Client: The site on CorA, the Bacteroides magnesium and cobalt transport protein, sets greasy strand residues beside acidic loops. How can a nanobody cover the former while satisfying the latter?

The target sequence is MEKENKILIFRTSITQRRDIKRIGELLAEFPQIDKWNVDFEDWEKILRIECRDISALEISEVLRNNHIFATELE

The starting nanobody is QLQLVESGGGLVQAGGSLRLSCTASGSTGLMGWFRQGPGKEREFVAVINRSGDRRYYVDSVKGRFTISRDNAKNTLYLQMNSLKSEDTAVYYCAASESGSSALSYWGKGTRVTVSS

The two are predicted to dock like this:
């Protein structure tokens, strides 16, 4: 089987819809990310990322450095 | 290699119900359902954590679909009620390895067709 995309799912602490745009700007720097989505209406503001060859830690670290807290769904 | 096998798909009339199952060959962490309708990209449907206390759904299925799991049987379920024609898709099971939350293992899918 060829390398397959994986789905990373995070709970976020974002509070405003403009935070979604900020997330998009930060994630756009990763060519390994094929698509992403934020379910803002969910109380945990779920971020889903379809990607290859990038870890949840790498993504959460970039977000944290820009004051967006994201924790992998456990 | 973790293997996932879906079952329970079929033809059902609008307003009806189906229950999908997915059996994993070993212990899993995060598990979820995705679907791909005719001419569409694969989309997220629902996800459940290992303990089952955190469950998330795409808006279009909230209130109609219920995700659940039985860890003793390594099995994931999707109860689909009040089915609509737009639910027609191949439904895919996805899972992470135990101790991981990256959904990186995929089943071959089970077809659901909702007729009007």
């Amino acid at each position: 089987m060829e390398k397959e995309n994986k789905i990373l799912i995070f709970r976020t602490s974002i509070t405003q819809r403009r935070d979604i745009k900020r997330i998009g700007e930060l994630l756009a720097e990763f060519p390994q990310i094929d698509k992403w989505n934020v379910d803002f209406e969910d109380w945990e503001k779920i971020l889903r990322i379809e990607c290859r060859d990038i870890s949840a830690l790498e993504i959460s670290e970039v977000l944290r450095n820009n004051h967006i807290f994201a924790t992998e769904l456990e | 290699q973790l293997q996932l096998v879906e079952s329970g798909g079929g033809l059902v009339q609008a307003g009806g119900s189906l229950r999908l199952s997915c059996t994993a060959s070993g212990s899993t962490g995060l598990m979820g359902w995705f679907r791909q309708g005719p001419g569409k990209e694969r989309e997220f449907v629902a996800v459940i954590n290992r303990s089952g206390d955190r469950r998330y759904y795409v808006d279009s299925v909230k209130g109609r679909f219920t995700i659940s799991r039985d860890n003793a049987k390594n099995t994931l379920y999707l109860q689909m009620n009040s089915l609509k024609s737009e639910d027609t898709a191949v439904y895919y099971c996805a899972a992470s390895e135990s101790g991981s939350s990256a959904l990186s293992y995929w089943g071959k899918g089970t077809r659901v067709t909702v007729s009007s």

Consultant: It needs both close packing and well-placed polar partners. All structures and binding outcomes here are computed predictions, not measurements. Numbering runs sequentially along each chain, without an antibody scheme. Each step makes substitutions in the working design, the best binder so far.

Client: Binder Ser101 hydrogen-bonds to target Glu72, and Ser104 grazes target Lys6. Would you expect serine 101 to threonine with serine 104 to lysine to help engagement?

Consultant: Yes, it is predicted to help, and both carry forward. Thr101 keeps the bond and adds contact with target Glu74, while Lys104 lies against target Lys6 and forms a salt bridge with Glu4. Either could be responsible.

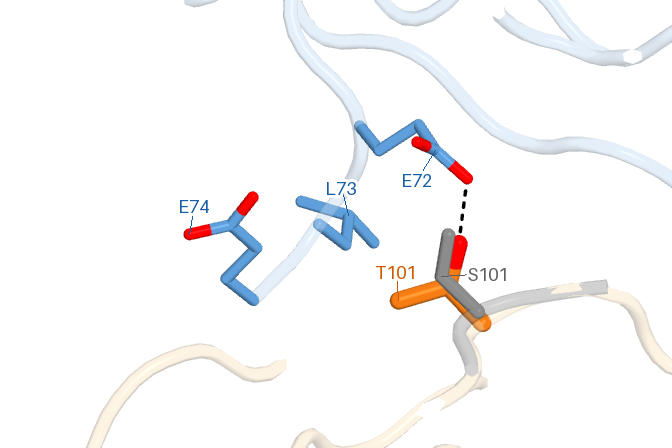
Serine 101 to threonine, with the old side chain gray, the new one orange, and target Glu72, Leu73 and Glu74 blue. The close-ups each come from a single predicted structure, whose polar contacts are dashed; the text goes by what most predictions agree on, which may be fewer bonds.

Client: Binder Tyr56 touches target Asp42, Ile46 and Leu73 and hydrogen-bonds to Glu44. True or false: tyrosine 56 to valine would boost affinity.

Consultant: False; predicted affinity goes down. Valine touches only target Ile46, probably lacking the reach and polarity for the acidic loop.

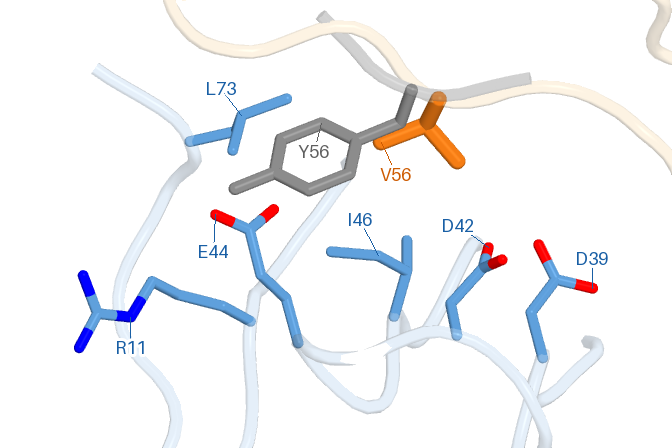
Tyrosine 56 to valine, near target Asp42, Glu44 and Ile46.

Client: Binder Arg54 forms a salt bridge with target Glu44 but abuts positively charged Arg11. Should I expect arginine 54 to methionine to boost binding?

Consultant: No, expect no change, so arginine stays. Methionine rests on target Leu73. Relief from repulsion may offset losing both the salt bridge and binder Tyr56's hydrogen bond.

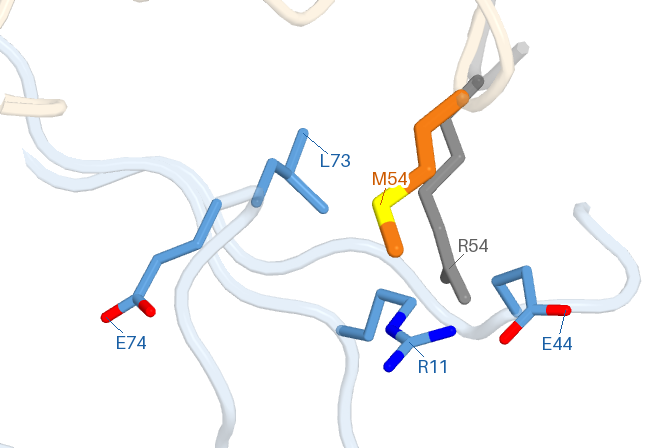
Arginine 54 to methionine, near target Arg11, Glu44 and Leu73.

Client: Binder Leu103 nestles against target Ile7, their backbones hydrogen-bonded, while Tyr56 meets the target's acidic loop. Would tyrosine 56 to arginine with leucine 103 to tyrosine loosen the hold?

Consultant: Yes, the predicted hold loosens greatly. No reliable pose emerges, so contacts cannot assign blame.

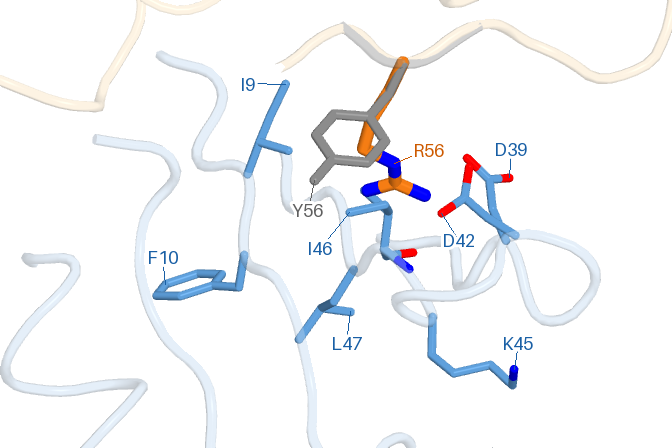
Tyrosine 56 to arginine, overlaid on the earlier pose near target Asp39, Asp42 and Ile46.

Client: Binder Leu30 touches target Ile9 and Leu73; Thr101 meets target Glu72 and Glu74, and Lys104 target Glu4 and Lys6. What affinity change is expected from leucine 30 to asparagine, threonine 101 to serine and lysine 104 to serine?

Consultant: A predicted increase, making this the working design. Asn30 and Ser101 both hydrogen-bond to target Leu73's backbone. The serines restore the starting residues, so the gain over the start belongs to Asn30, probably because its amide satisfies exposed backbone.

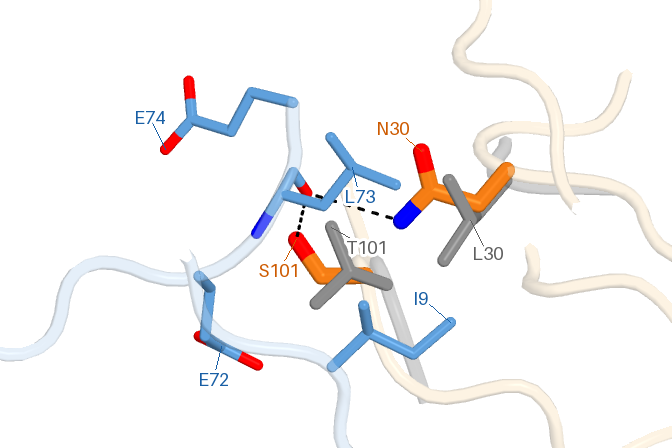
Leucine 30 to asparagine and threonine 101 to serine, near target Ile9, Glu72 and Leu73.

Client: Binder Arg54 pairs with target Glu44, and Ala102 skims target Lys6, Ile7, Leu8 and Glu72. Hypothetically, would arginine 54 to glutamine with alanine 102 to phenylalanine make binding worse or better?

Consultant: Far worse, by prediction. The binder's placement becomes uncertain. Phenylalanine may crowd the target strand, but its effect is not isolated.

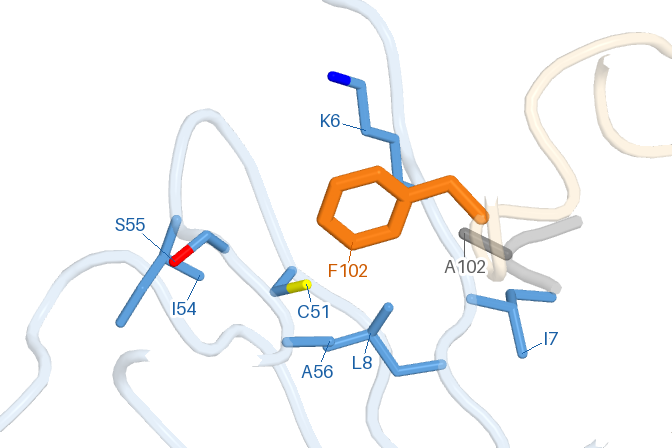
Alanine 102 to phenylalanine, near target Lys6, Ile7 and Leu8.

Client: Binder Tyr56, Leu103 and Ser104 meet target Glu44, Ile7 and, faintly, Lys6, respectively. Would tyrosine 56 to aspartate, leucine 103 to lysine and serine 104 to threonine help engagement?

Consultant: No, they are predicted to hinder it severely, leaving no dependable pose. An acid facing acids and a charge facing isoleucines are both plausible causes.

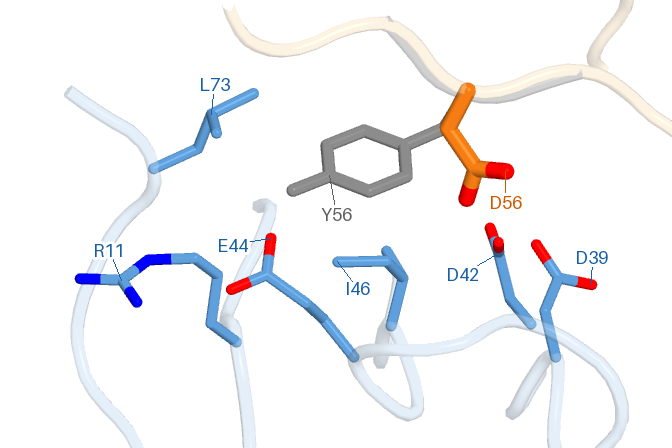
Tyrosine 56 to aspartate, overlaid on the earlier pose near target Asp42 and Glu44.

Client: Binder Leu103 currently covers target Ile7 and Ile9. True or false: leucine 103 to glycine alone would boost affinity.

Consultant: False; modelled affinity falls sharply, with no clear docking position. Glycine removes the hydrophobic side chain and may slacken the backbone that pairs with the target.

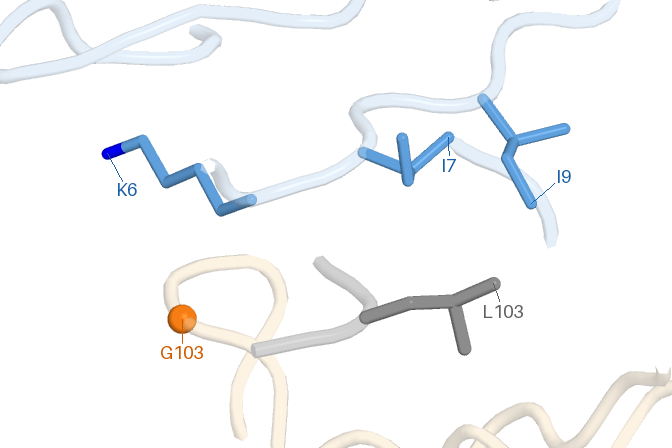
Leucine 103 to glycine, overlaid on the earlier pose near target Ile7 and Ile9.

Client: Binder Asn30 bonds to target Leu73's backbone. Should I expect asparagine 30 to phenylalanine to boost binding?

Consultant: No, expect a steep decline. The pose is unresolved, but the ring cannot supply that hydrogen bond and may be too bulky.

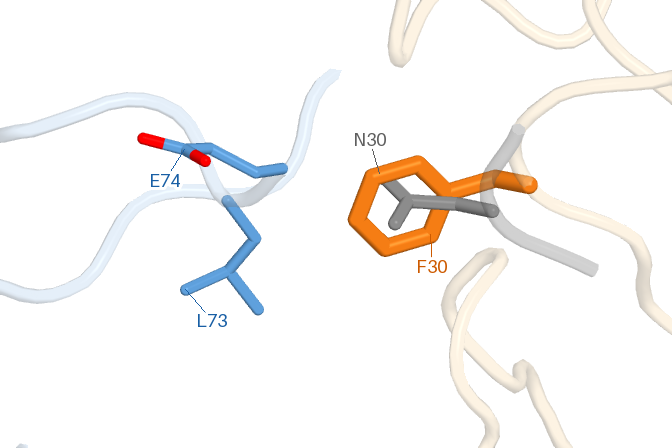
Asparagine 30 to phenylalanine, near target Leu73 and Glu74.

Client: Binder Ser104 only brushes target Lys6. Would serine 104 to glutamine loosen the hold?

Consultant: No, the predicted hold is about unchanged, and serine stays. Glutamine leans more fully on target Lys6, a contact that apparently adds little.

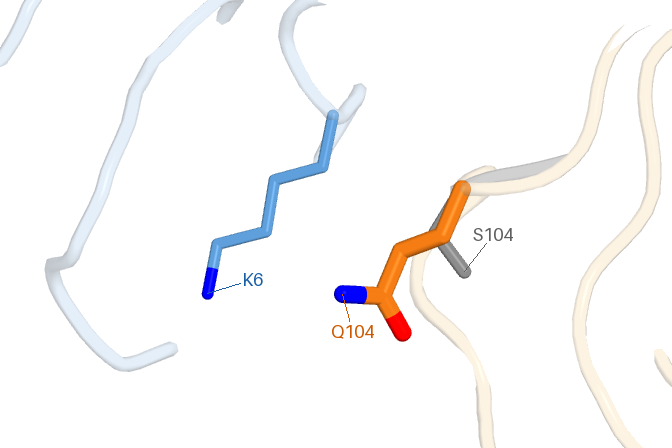
Serine 104 to glutamine, beside target Lys6.

Client: Binder Asn30 bonds to target Leu73, whereas binder Arg55 has no lasting target contact. What affinity change is expected from asparagine 30 to alanine with arginine 55 to threonine?

Consultant: A large predicted decrease. Ala30 hardly reaches target Leu73 and Thr55 remains unengaged, although binder Ser101 regains its bond to target Glu72. Losing the amide is the likelier cause, but position 55 could act indirectly.

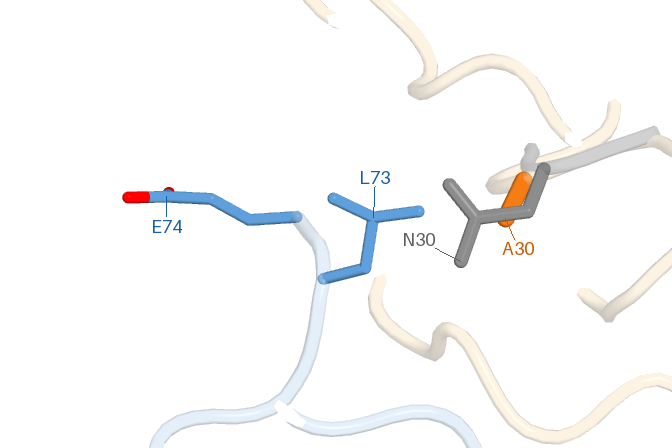
Asparagine 30 to alanine, near target Leu73 and Glu74.

Client: Binder Asn49 touches target Leu73 and hydrogen-bonds to Glu74's backbone. Hypothetically, would asparagine 49 to glutamine make binding worse or better?

Consultant: Much worse, in the prediction, with no trustworthy pose. One extra methylene may push the same amide out of bonding position.

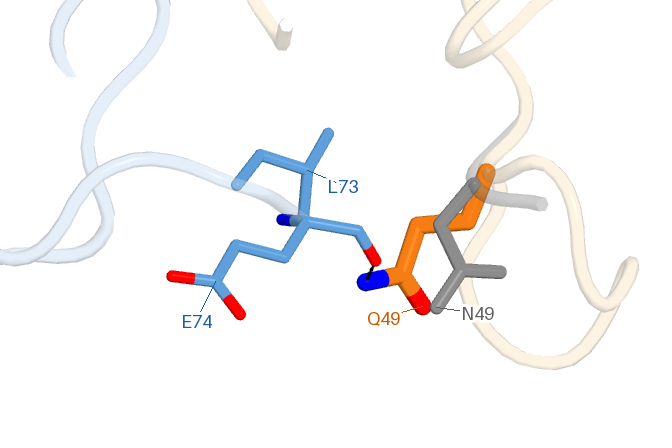
Asparagine 49 to glutamine, near target Leu73 and Glu74.

Client: Binder Arg54 contacts target Arg11, Glu44 and Leu73. Would you expect arginine 54 to lysine to help engagement?

Consultant: No, it is expected to hinder it. Lysine keeps the salt bridge and the nearby like charge but loses packing against target Arg11, and binder Tyr56 loses target Asp42. Perhaps the repulsion persists with less packing to compensate.

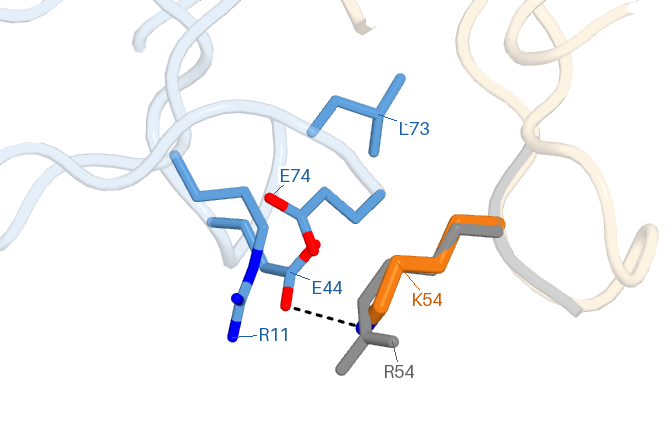
Arginine 54 to lysine, near target Arg11, Glu44 and Leu73.

Client: Binder Asn30, Arg54 and Leu103 engage target Leu73, Glu44 and Ile7, respectively. True or false: asparagine 30 to serine, arginine 54 to threonine and leucine 103 to valine would boost affinity.

Consultant: False; computed affinity drops steeply, and no pose is convincing. All three side chains shorten and may fall short of their partners, though their effects are inseparable.

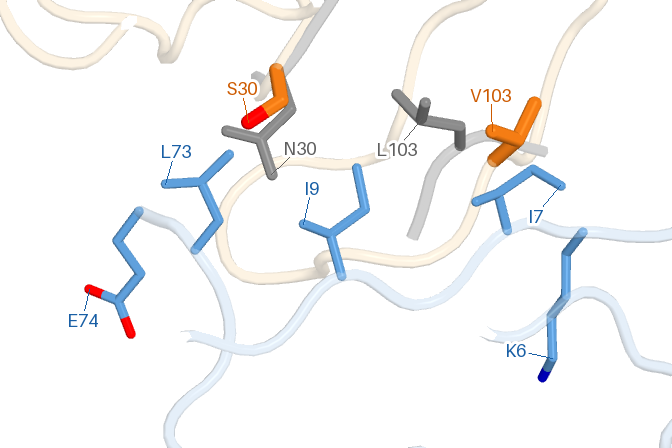
Leucine 103 to valine and asparagine 30 to serine, overlaid on the earlier pose near target Ile7, Ile9 and Leu73.

Client: Binder Tyr56 still bonds to target Glu44 and touches Asp42, Ile46 and Leu73. With binder Asn30 present, should I expect tyrosine 56 to valine to boost binding?

Consultant: No, expect a decline again. Valine retains only target Ile46, suggesting that this hydrophobic contact cannot replace those with the loop.

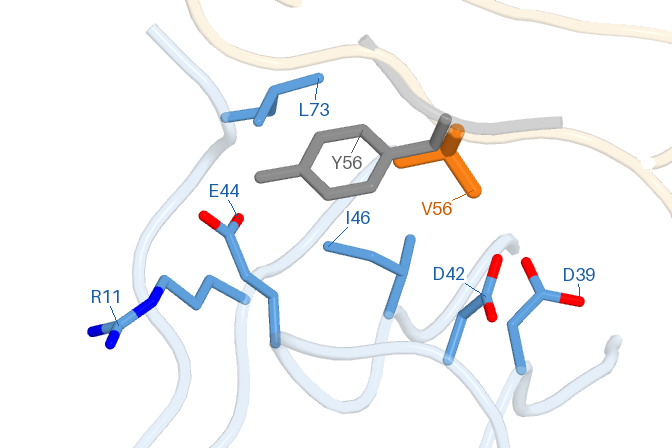
Tyrosine 56 to valine, near target Glu44, Ile46 and Leu73.

Client: Given those same tyrosine contacts, would tyrosine 56 to histidine loosen the hold?

Consultant: No, the predicted hold tightens greatly, and His56 joins the working design. It hydrogen-bonds to target Asp42, Trp43 and Glu44 while still touching Ile46. Binder Arg54 and the Arg55 backbone now engage target Trp43, and binder Lys62 bonds to target Glu41's backbone. The smaller ring, with two nitrogens for hydrogen bonding, probably lets this loop fit more closely.

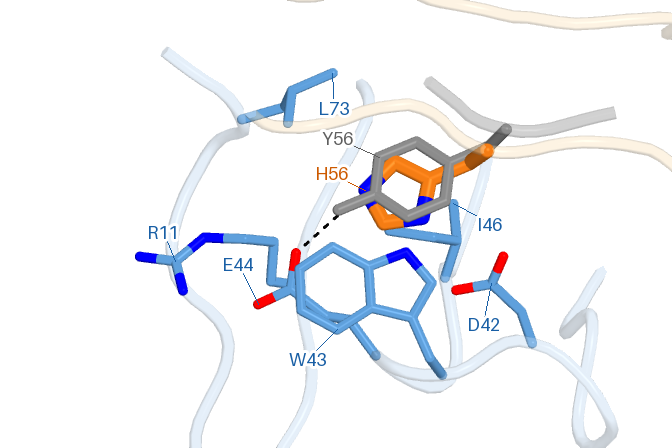
Tyrosine 56 to histidine, near target Asp42, Trp43, Glu44 and Ile46.

Client: Binder Asn30 bonds to target Leu73, and Ser104 skims target Glu4 and Lys6. What affinity change is expected from asparagine 30 to aspartate with serine 104 to aspartate?

Consultant: A large computed decrease, without a settled pose. Either acid could repel nearby target glutamates, and aspartate lacks asparagine's hydrogen-bond donor.

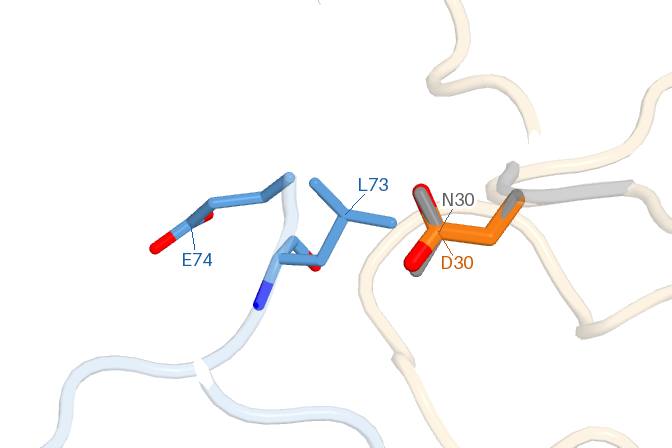
Asparagine 30 to aspartate, overlaid on the earlier pose near target Leu73 and Glu74.

Client: Binder Asn30 holds target Leu73, Arg54 reaches target Trp43 and Glu44, and binder Glu97 has no consistent target partner. Would asparagine 30 to leucine, arginine 54 to lysine and glutamate 97 to glycine make binding worse or better?

Consultant: Far worse, as modelled. Leu30 and Lys54 touch target Leu73, but the backbone bond, salt bridge and Trp43 packing vanish, while Gly97 stays unengaged. Binder Val47, Asn49 and Arg55 also lose contacts, so the cause may be shared.

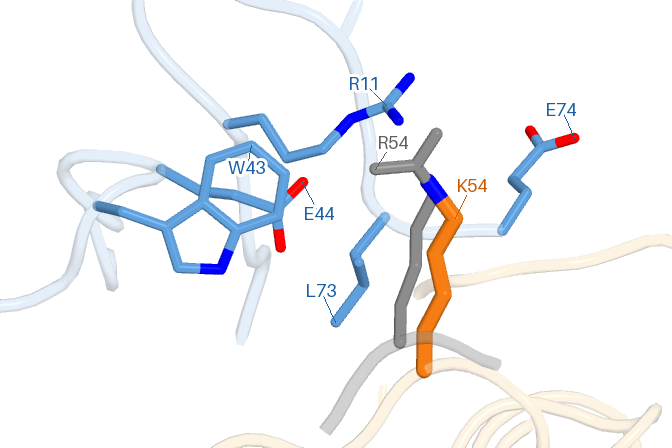
Arginine 54 to lysine, near target Arg11, Trp43 and Glu44.

Client: Binder Asn49 touches target Leu73 and bonds to Glu74's backbone. Would you expect asparagine 49 to lysine to help engagement?

Consultant: No, it is predicted to hinder it badly, leaving the pose undefined. As with glutamine, a longer side chain probably misses the backbone bond, and opposite charge does not appear to compensate.

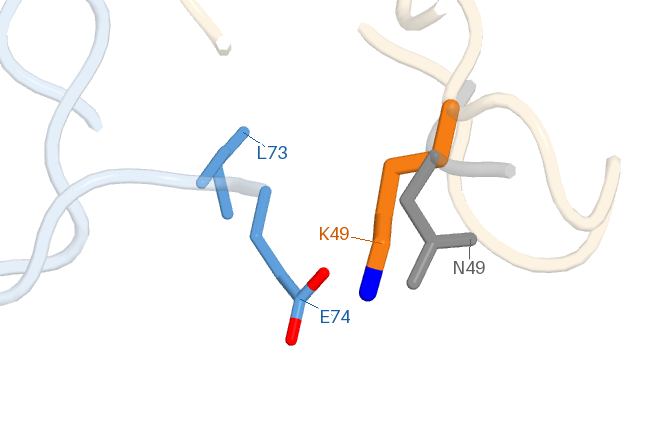
Asparagine 49 to lysine, near target Leu73 and Glu74.

Client: Which design comes out best?

Consultant: The one carrying leucine 30 to asparagine and tyrosine 56 to histidine. It is predicted to bind far better than the start, with a confidently modelled interface.

Its sequence is QLQLVESGGGLVQAGGSLRLSCTASGSTGNMGWFRQGPGKEREFVAVINRSGDRRHYVDSVKGRFTISRDNAKNTLYLQMNSLKSEDTAVYYCAASESGSSALSYWGKGTRVTVSS

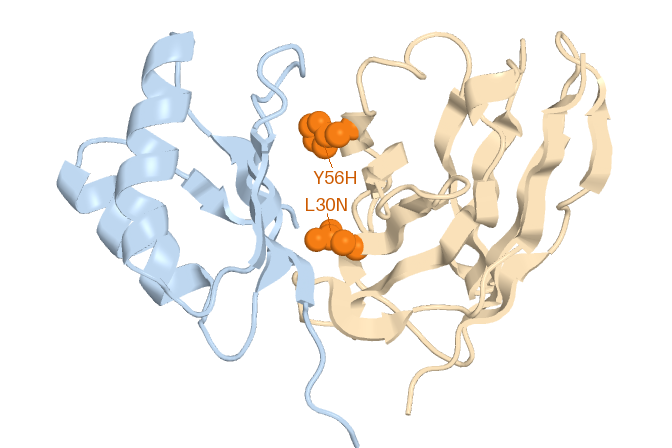
The final complex, with the target pale blue, the binder pale orange, and the substituted Asn30 and His56 side chains as orange spheres.

Client: So what does this target want from a binder?

Consultant: The predictions favor compact polar side chains around a hydrophobic center. Binder His56 suits the target loop from Asp42 to Glu44, while binder Asn30 and Asn49 meet the backbone of target Leu73 and Glu74. Binder Leu103 pairs with the target strand and, alongside the unvaried Phe34, Val47 and Trp106, covers target Ile7 and Ile9. Binder Glu41 and Arg42, also unvaried, form salt bridges with target Lys35 and Glu50.

Binder position 54 accepts arginine or, in an earlier design, methionine, while lysine fares worse; position 104 tolerates serine or glutamine. The predictions argue against valine at 56, glycine at 103, phenylalanine at 30 and longer side chains at 49. Added acids near the target's acidic loops also look unfavorable, though that evidence comes only from combined substitutions.